Mutations in a minibinder against a Zhenhengia winged helix-turn-helix regulator

The target is a winged helix-turn-helix transcriptional regulator from Zhenhengia, or possibly one domain of it. The site is a largely hydrophobic, mostly helical surface formed by two stretches distant in sequence. All structures and outcomes here are computed, and none has been measured in the laboratory.

Target sequence: MTLAIQIFKALSDETRVTILLLLAQQNVCAKGISKRLNISEAAVSQHIKILKEAGIIIGYKQGYRVHYSVNEDTLNTLITFINDLKVSVSSVKDTSCPMRENCPKTCCHLKTQGGE

Starting binder, a 94-residue design with three helices: GREERRVERLADRALDDLADAFRELLRRDPDLRKVLRRFDSAAADFRIIEEIMRRRGASRRERREFREILEALLESKEALERVYERRRRRRRRG

The predicted pose of the binder on its target:
């Protein structure tokens, strides 16, 4: 499963969206999330795992607990997804242009108006 | 040619919308209505791109992967909608 799918799937749950909105306001530990959302710490841990694996949040030690914050690199992951999308769409075109892996010249460059 | 340029423009617009949506979503007090509009616009662009891929003979694997991405985006939009509606109803009731 691509990372882009993982990001969107991580945000396909009301509780996980709510956790993200909370963490956008302040960094908290799992106990703090549990208290604010009134769900068990076990449920919080499951949601945190999904959000972390998608790269949406990160954990760091603060004192004796792990705190969570929003991952600023999430936008870079999204940009990578879009670049992969553009490549996939371009490779669909079975044109007379030999645009295999080794496009050697400008004929299929980045979809500009024309050649250089 | 013509459809390739259209696909490129749609993909660029979808990228801009998703980037704007994520920037807003990760702010301290995000405007969920704005995020939803951006998700909605990107999903519409992805649907058009997917249809173009189908017509031009994209492989079954390529179309399935792309459709899975679109479905995940729409599922996340539904979750965001539920959160937005829940917050809106709470404000109106008091």
């Amino acid at each position: 499963m691509t990372l882009a799918i993982q990001i969107f799937k991580a945000l396909s749950d009301e509780t996980r969206v709510t956790i993200l909105l909370l963490l956008a306001q302040q960094n908290v530990c799992a106990k703090g999330i549990s208290k604010r959302l009134n769900i068990s710490e076990a449920a919080v841990s499951q949601h945190i795992k999904i959000l972390k694996e998608a790269g949406i949040i990160i954990g760091y030690k603060q004192g004796y607990r792990v705190h969570y914050s929003v991952n600023e690199d999430t936008l870079n992951t999204l940009i990578t997804f879009i670049n992969d999308l553009k490549v996939s769409v371009s490779s669909v075109k079975d044109t007379s242009c030999p645009m295999r892996e080794n496009c050697p010249k400008t004929c299929c460059h980045l979809k500009t108006q024309g050649g250089e | 040619g013509r459809e390739e340029r259209r696909v490129e423009r749609l993909a660029d617009r979808a990228l801009d919308d998703l980037a704007d949506a994520f920037r807003e979503l990760l702010r301290r007090d995000p405007d969920l209505r704005k995020v939803l509009r951006r998700f909605d616009s990107a999903a519409a662009d992805f649907r058009i791109i997917e249809e173009i891929m189908r017509r031009r003979g994209a492989s079954r694997r390529e179309r399935r992967e792309f459709r899975e991405i679109l479905e995940a985006l729409l599922e996340s939009k539904e979750a965001l909608e539920r959160v937005y509606e829940r917050r809106r109803r709470r404000r109106r009731r008091g």

One stretch of the site runs from about Ala4 to Gln25 and includes Phe8 and the acidic Glu14. The other runs from Val70 to Lys93 and includes Leu75, Ile79, Ile82 and Lys86. Every mutation is in the binder, and each mutant is built on and compared with the working design, the best so far, which is initially the starting binder.

1. Ala79Ile enlarges a helix 3 residue lying against the target's Ser12 and Asp13. The modelled interaction is essentially unchanged, and the mutation is not kept. Isoleucine also reaches target Glu14, but these polar neighbours probably offer a hydrocarbon side chain little reward.

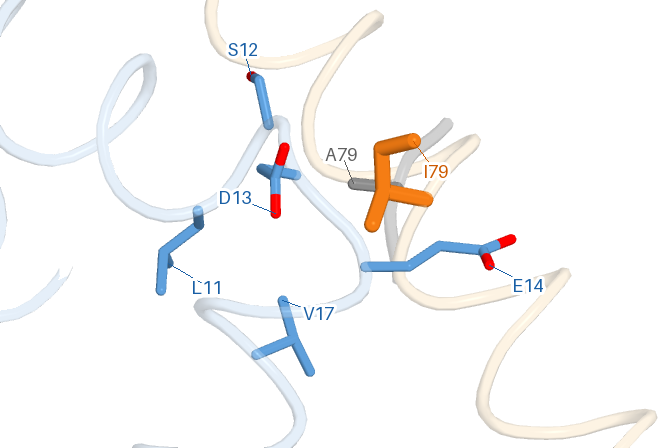
Ala79Ile near target Ser12, Asp13 and Glu14, with the old side chain gray, the new one orange and target residues blue. Only one of the repeated predictions is pictured each time, with dashes for its possible hydrogen bonds; the text counts only contacts that most of the models share.

2. Phe39Leu replaces a helix 2 ring that has no persistent contact with the target. The modelled interaction holds level, so Phe39 stays. Leucine makes no lasting contact either, which may explain the indifference.

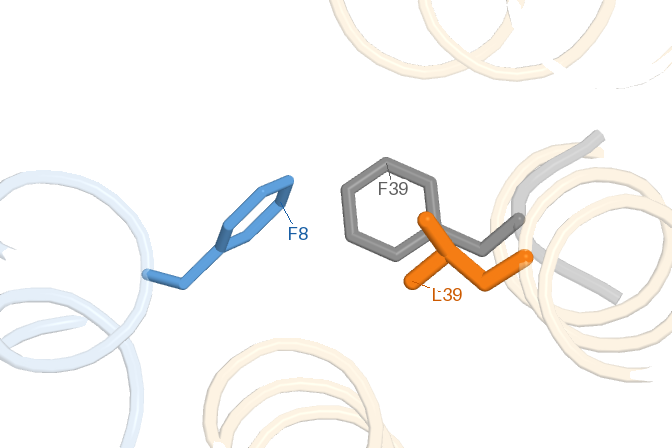
Phe39Leu, shown with target Phe8.

3. Arg23Leu removes a charge from helix 1, where the arginine rests on target Leu75. No appreciable change in the modelled interaction follows, and the mutant is set aside. Leucine meets the same residue, suggesting that the arginine's aliphatic stem already serves this purpose.

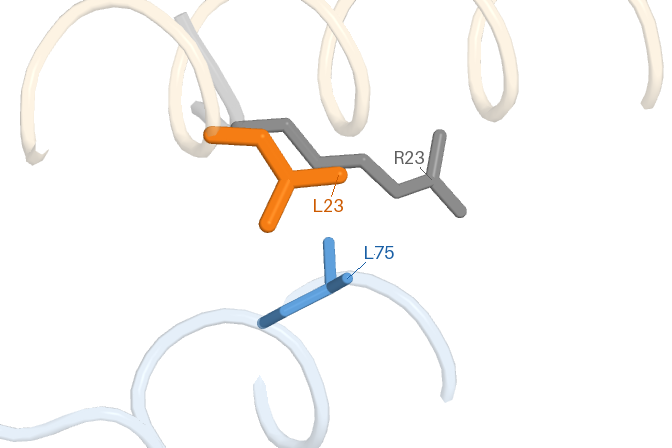
Arg23Leu beside target Leu75.

4. Glu65Asp shortens a helix 3 acid that only grazes target Ile5. The modelled interaction stays much the same, and Glu65 is retained. Aspartate brushes the target's Met1 and Ile5, so the charge is conserved and the contact remains marginal.

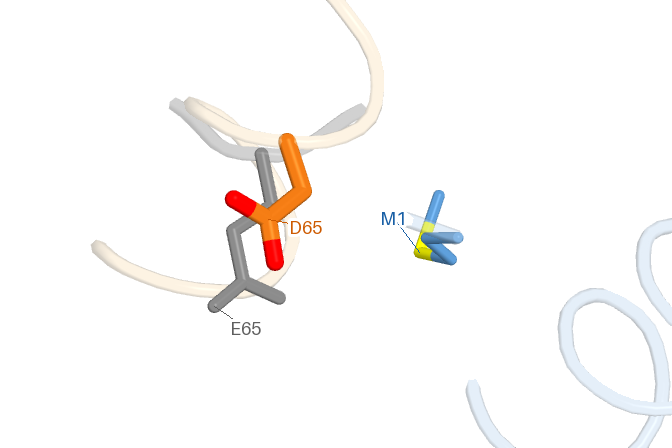
Glu65Asp, shown with target Met1.

5. Leu15Met and Leu26Tyr both alter helix 1, where Leu15 contacts target Ile79 and Ile82, and Leu26 contacts target Leu20 and Val70. Together they leave the modelled interaction about where it was, and neither is adopted. Both keep those partners; methionine adds target Leu78, while tyrosine hydrogen-bonds to target Thr74 and the Asn71 backbone. Such bonds may only repay the cost of taking the hydroxyl out of water.

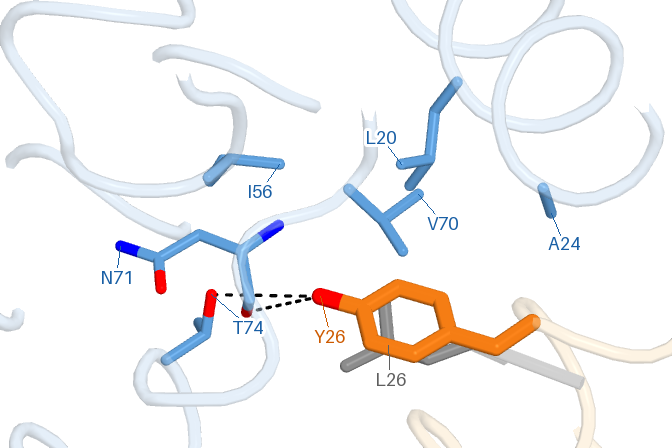
Leu26Tyr among target Leu20, Val70, Asn71 and Thr74.

6. Arg56Phe puts a ring in helix 2, in place of an arginine that skims target Val92. The modelled interaction is neither stronger nor weaker, and the working design stands. The ring finds no stable partner, so its hydrophobic surface apparently goes unused.

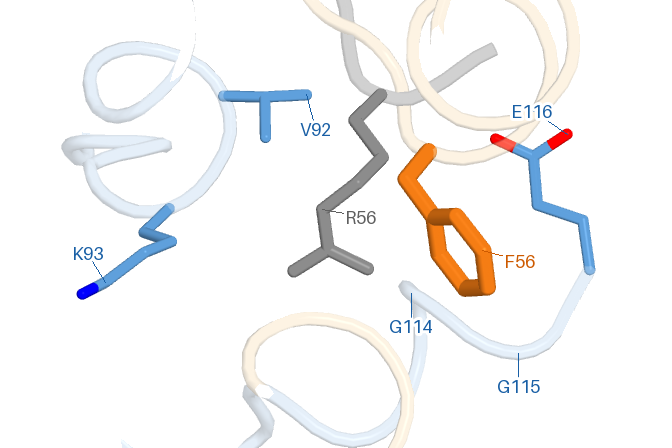
Arg56Phe, shown with target Val92 and Lys93.

7. Leu73Val and Val83Arg change helix 3 residues that touch, respectively, target Phe8 and target Glu14 and Val17. The modelled interaction gets much weaker, and the pair is discarded. The binder shifts on the target, with Val73 still against Phe8 and Arg83 along target Val17, Thr18 and Leu21, forming no salt bridge to Glu14. A long, charged residue may fit this mostly nonpolar patch poorly, although the smaller residue at 73 could also contribute.

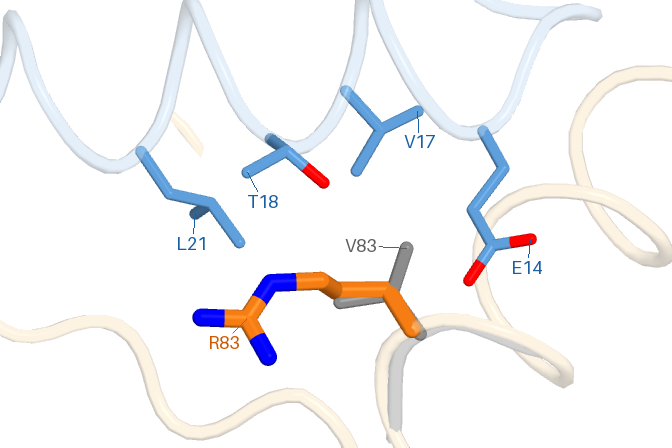
Val83Arg near target Glu14, Val17, Thr18 and Leu21.

8. Phe46Met substitutes a flexible chain for a helix 2 ring that contacts target Phe81, Ile82 and Leu85. The modelled interaction scarcely moves, and Phe46 remains. Methionine holds none of those contacts steadily, implying that they contribute less than their hydrophobic character would suggest.

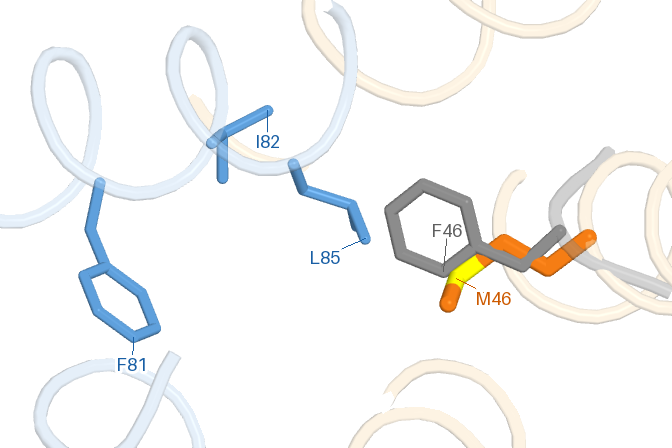
Phe46Met with target Phe81, Ile82 and Leu85.

9. Leu18Lys charges a helix 1 residue lying against target Phe8, and Arg27Trp replaces a loop residue in slight contact with target Ala24. This mutant's modelled interaction is far weaker, and it is dropped. Lys18 still meets Phe8 and Trp27 has no consistent partner, but the binder moves, and its Asp12 loses a salt bridge to target Lys86. Burying a charge beside Phe8 is a plausible cause, though the two mutations are not separated.

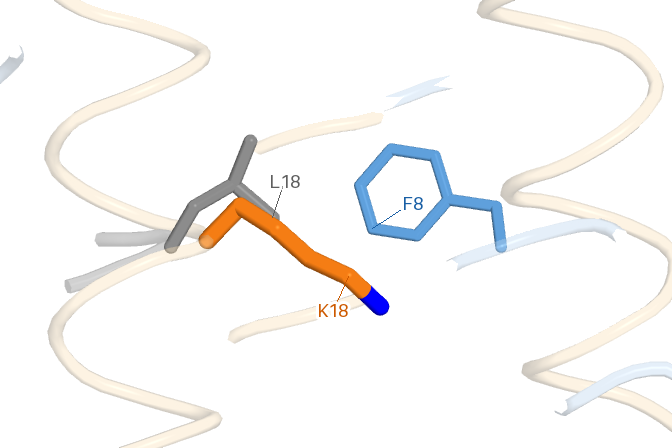
Leu18Lys beside target Phe8, with the old binder laid onto the new pose.

10. Ala19Leu enlarges a helix 1 residue that hardly reaches target Leu75, while Ile69Phe alters a helix 3 residue touching target Ile5, Phe8 and Phe81. The modelled interaction gets stronger, and this mutant becomes the working design. Leu19 lies against target Leu75, Leu78 and Ile79, and Phe69 adds target Ala4 to the isoleucine's partners. Fuller hydrophobic packing probably accounts for the gain, but this pairing cannot apportion it.

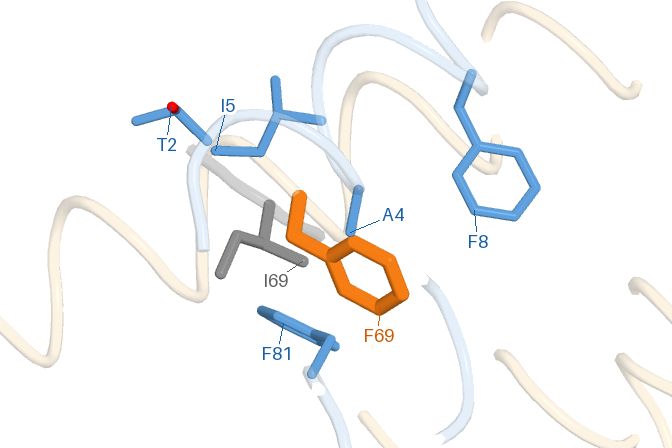
Ile69Phe among target Ala4, Ile5, Phe8 and Phe81.

11. Leu26Phe places a ring at the end of helix 1, where leucine contacts target Leu20 and Val70. The result is a stronger modelled interaction, and Phe26 joins Leu19 and Phe69 in the working design. The ring keeps both partners and extends to target Glu72 and Thr74. It may fill this space without the burial cost of tyrosine's hydroxyl, although mutant 5 also differs at other positions.

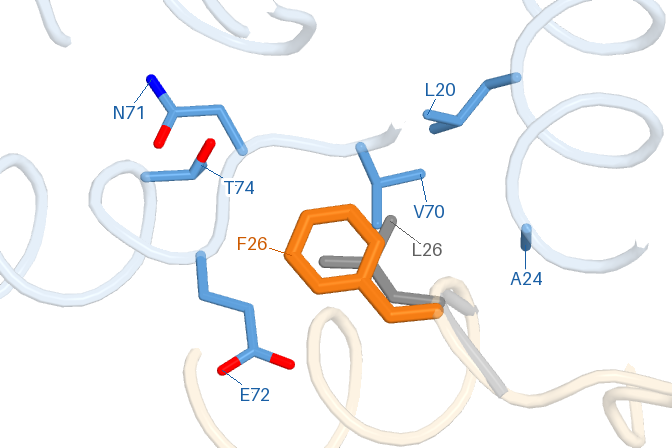
Leu26Phe among target Leu20, Val70, Glu72 and Thr74.

12. Arg56Leu and Glu62Val remove two charges. In the working design Arg56 grazes target Val89, Ser90, Val92 and Lys93, and Glu62, in helix 3, hydrogen-bonds to target Ser88. The modelled interaction shows no real change, so neither is carried forward. Leu56 only skims the target valines, and Val62 rests on Ser88 without the hydrogen bond, which therefore seems dispensable.

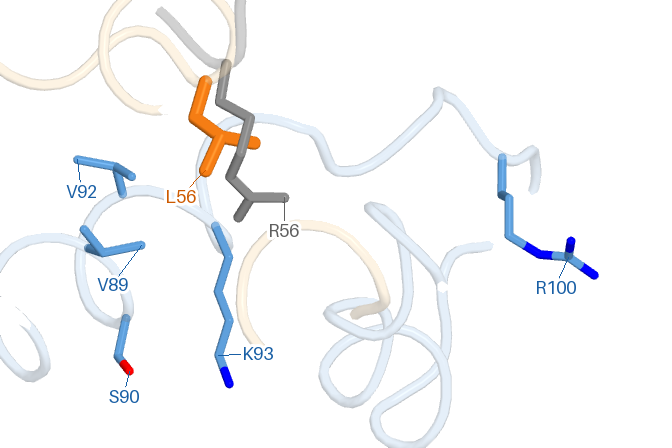
Arg56Leu near target Val89, Ser90, Val92 and Lys93.

13. Leu73Ile and Val83Leu revisit the residues facing target Phe8 and target Glu14 and Val17, respectively. The modelled interaction remains comparable, and the pair is not kept. Ile73 still meets Phe8, and Leu83 keeps Val17 but not Glu14. Both sites appear to accept a modest reshaping of an aliphatic side chain.

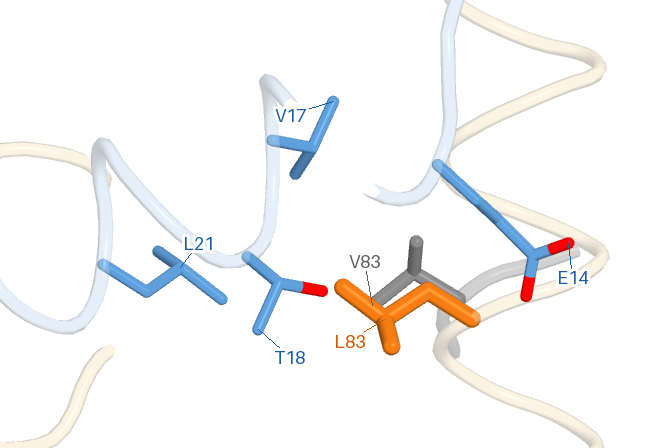
Val83Leu near target Glu14, Val17, Thr18 and Leu21.

14. Leu32Phe enlarges a helix 2 residue on target Leu21, and Phe69Lys replaces the ring contacting target Ala4, Ile5, Phe8 and Phe81. Here the modelled interaction gets weaker, and the working design is unaltered. Phe32 still touches Leu21, whereas Lys69 loses Ala4 and Phe8. A charge in this nonpolar cluster is the likelier cause, but crowding by Phe32 is not excluded.

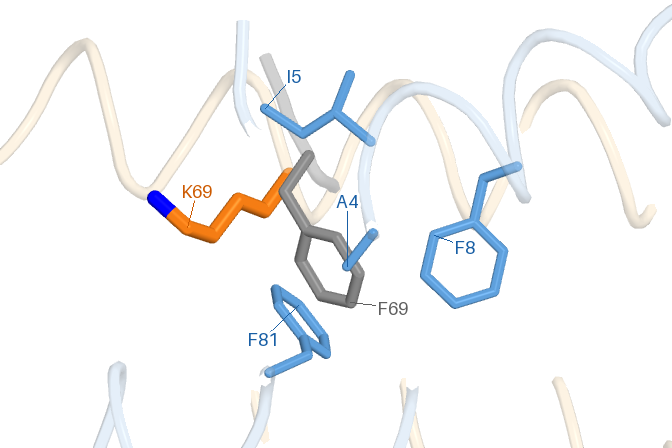
Phe69Lys among target Ala4, Ile5, Phe8 and Phe81.

15. Leu32Ile and Phe66Leu change residues that contact target Leu21 and, from helix 3, target Leu85, respectively. Little happens to the modelled interaction, and both are left out. Ile32 only brushes Leu21, while Leu66 holds on to Leu85, which the binder's Phe46 and Met53 now also touch. These neighbours may make up for the smaller side chain.

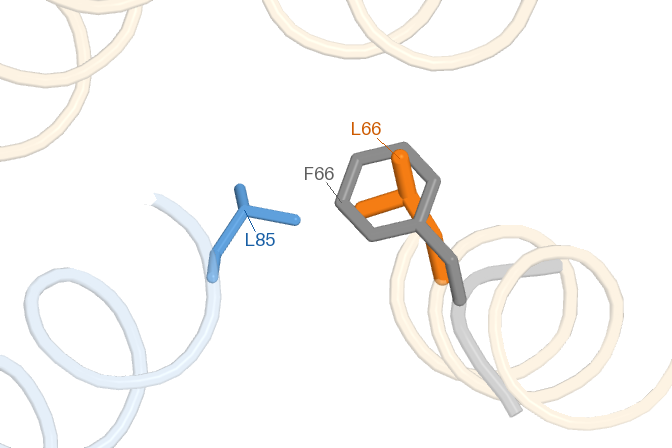
Phe66Leu beside target Leu85.

16. Glu62Asp shortens the acid hydrogen-bonded to target Ser88, and Arg82Lys exchanges the helix 3 base that forms a salt bridge with target Glu14. The modelled interaction is about equal, and the original residues stay. Asp62 preserves the hydrogen bond; Lys82 touches Glu14 without the bridge. Exposed ion pairs often contribute little, which may apply here.

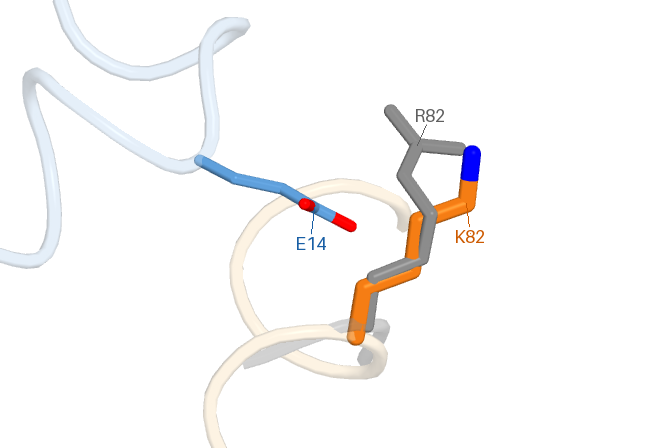
Arg82Lys beside target Glu14.

17. Arg54Tyr alters a helix 2 residue with no regular target contact, and Leu73Lys charges one that touches target Phe8. The modelled interaction is effectively the same, and the mutant is not taken further. Tyr54 gains no partner, while Lys73 maintains the Phe8 contact, perhaps through its stem with the amine in solvent. This tolerance points toward Arg83 as the larger problem in mutant 7, without proving it.

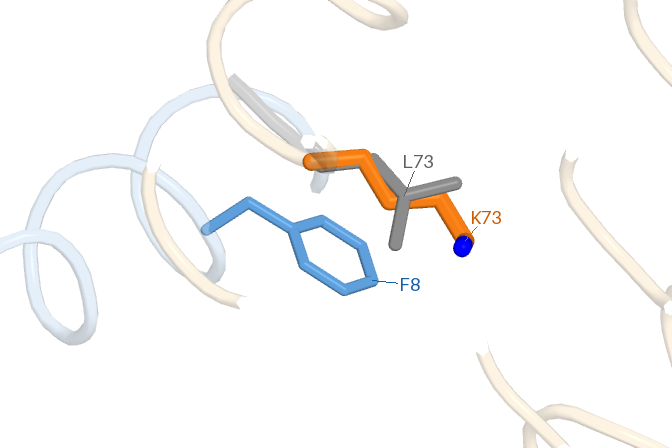
Leu73Lys beside target Phe8.

18. Phe69Val shrinks the residue that contacts target Ala4, Ile5, Phe8 and Phe81. The modelled interaction stays roughly level, and Phe69 is retained. Valine keeps all these partners except Ala4. The position thus seems to need nonpolar character more than a ring, which hints that Leu19 supplies much of the gain in mutant 10.

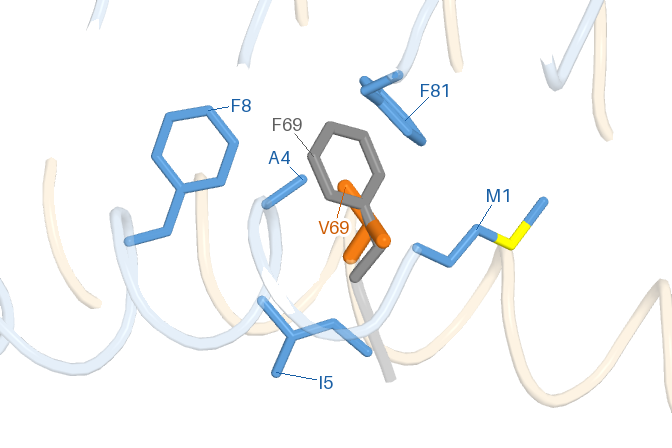
Phe69Val among target Ala4, Ile5, Phe8 and Phe81.

19. Glu4Tyr replaces an acid early in helix 1 that lightly touches target Ser90 and Lys93. No clear difference appears in the modelled interaction, and Glu4 stays. Tyrosine settles against Ser90, a small polar residue at the rim that probably offers little surface to bury.

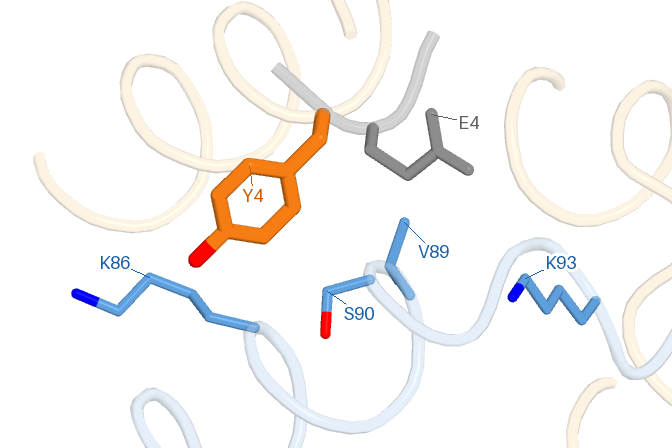
Glu4Tyr near target Lys86, Val89, Ser90 and Lys93.

The best design overall is mutant 11, carrying Ala19Leu, Leu26Phe and Ile69Phe. Its modelled interaction is much stronger than the starting binder's, and its interface is predicted with confidence.

Final binder: GREERRVERLADRALDDLLDAFRELFRRDPDLRKVLRRFDSAAADFRIIEEIMRRRGASRRERREFREFLEALLESKEALERVYERRRRRRRRG

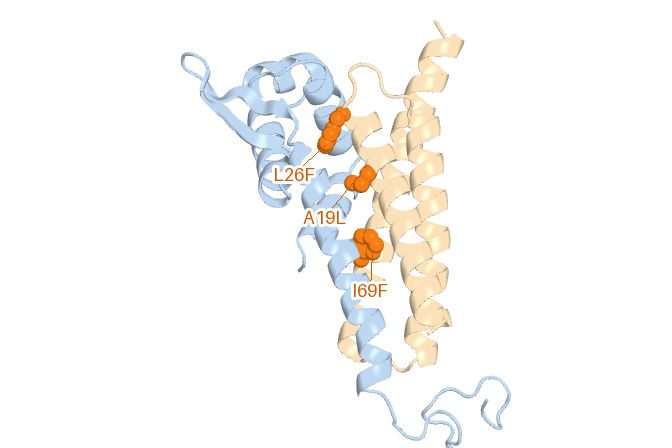
The final complex, with the target pale blue, the binder pale orange and the side chains that differ from the start as orange spheres.

Against this target, the predictions favor a well-filled hydrophobic interface built from binder helices 1 and 3. They favor phenylalanine at binder position 26, reaching target Leu20, Val70, Glu72 and Thr74, the only gain traced to a single mutation. They also favor leucine at 19, against target Leu75, Leu78 and Ile79, together with a nonpolar residue at 69, where valine does about as well as phenylalanine. Binder Leu18 and Phe22 complete the cover over target Phe8, although Phe22 is never varied, and valine or leucine suits position 83 against target Val17.

The predictions argue against lysine at binder positions 18 and 69 and arginine at 83, with the caveat that each is tested only alongside another mutation. Charge is not uniformly harmful, since lysine is tolerated at 73. Salt bridges with target Glu14 and Lys86 flank the modelled core, but the changes tried at the rim, including extra hydrophobic bulk at binder positions 4, 56 and 79, bring no predicted benefit.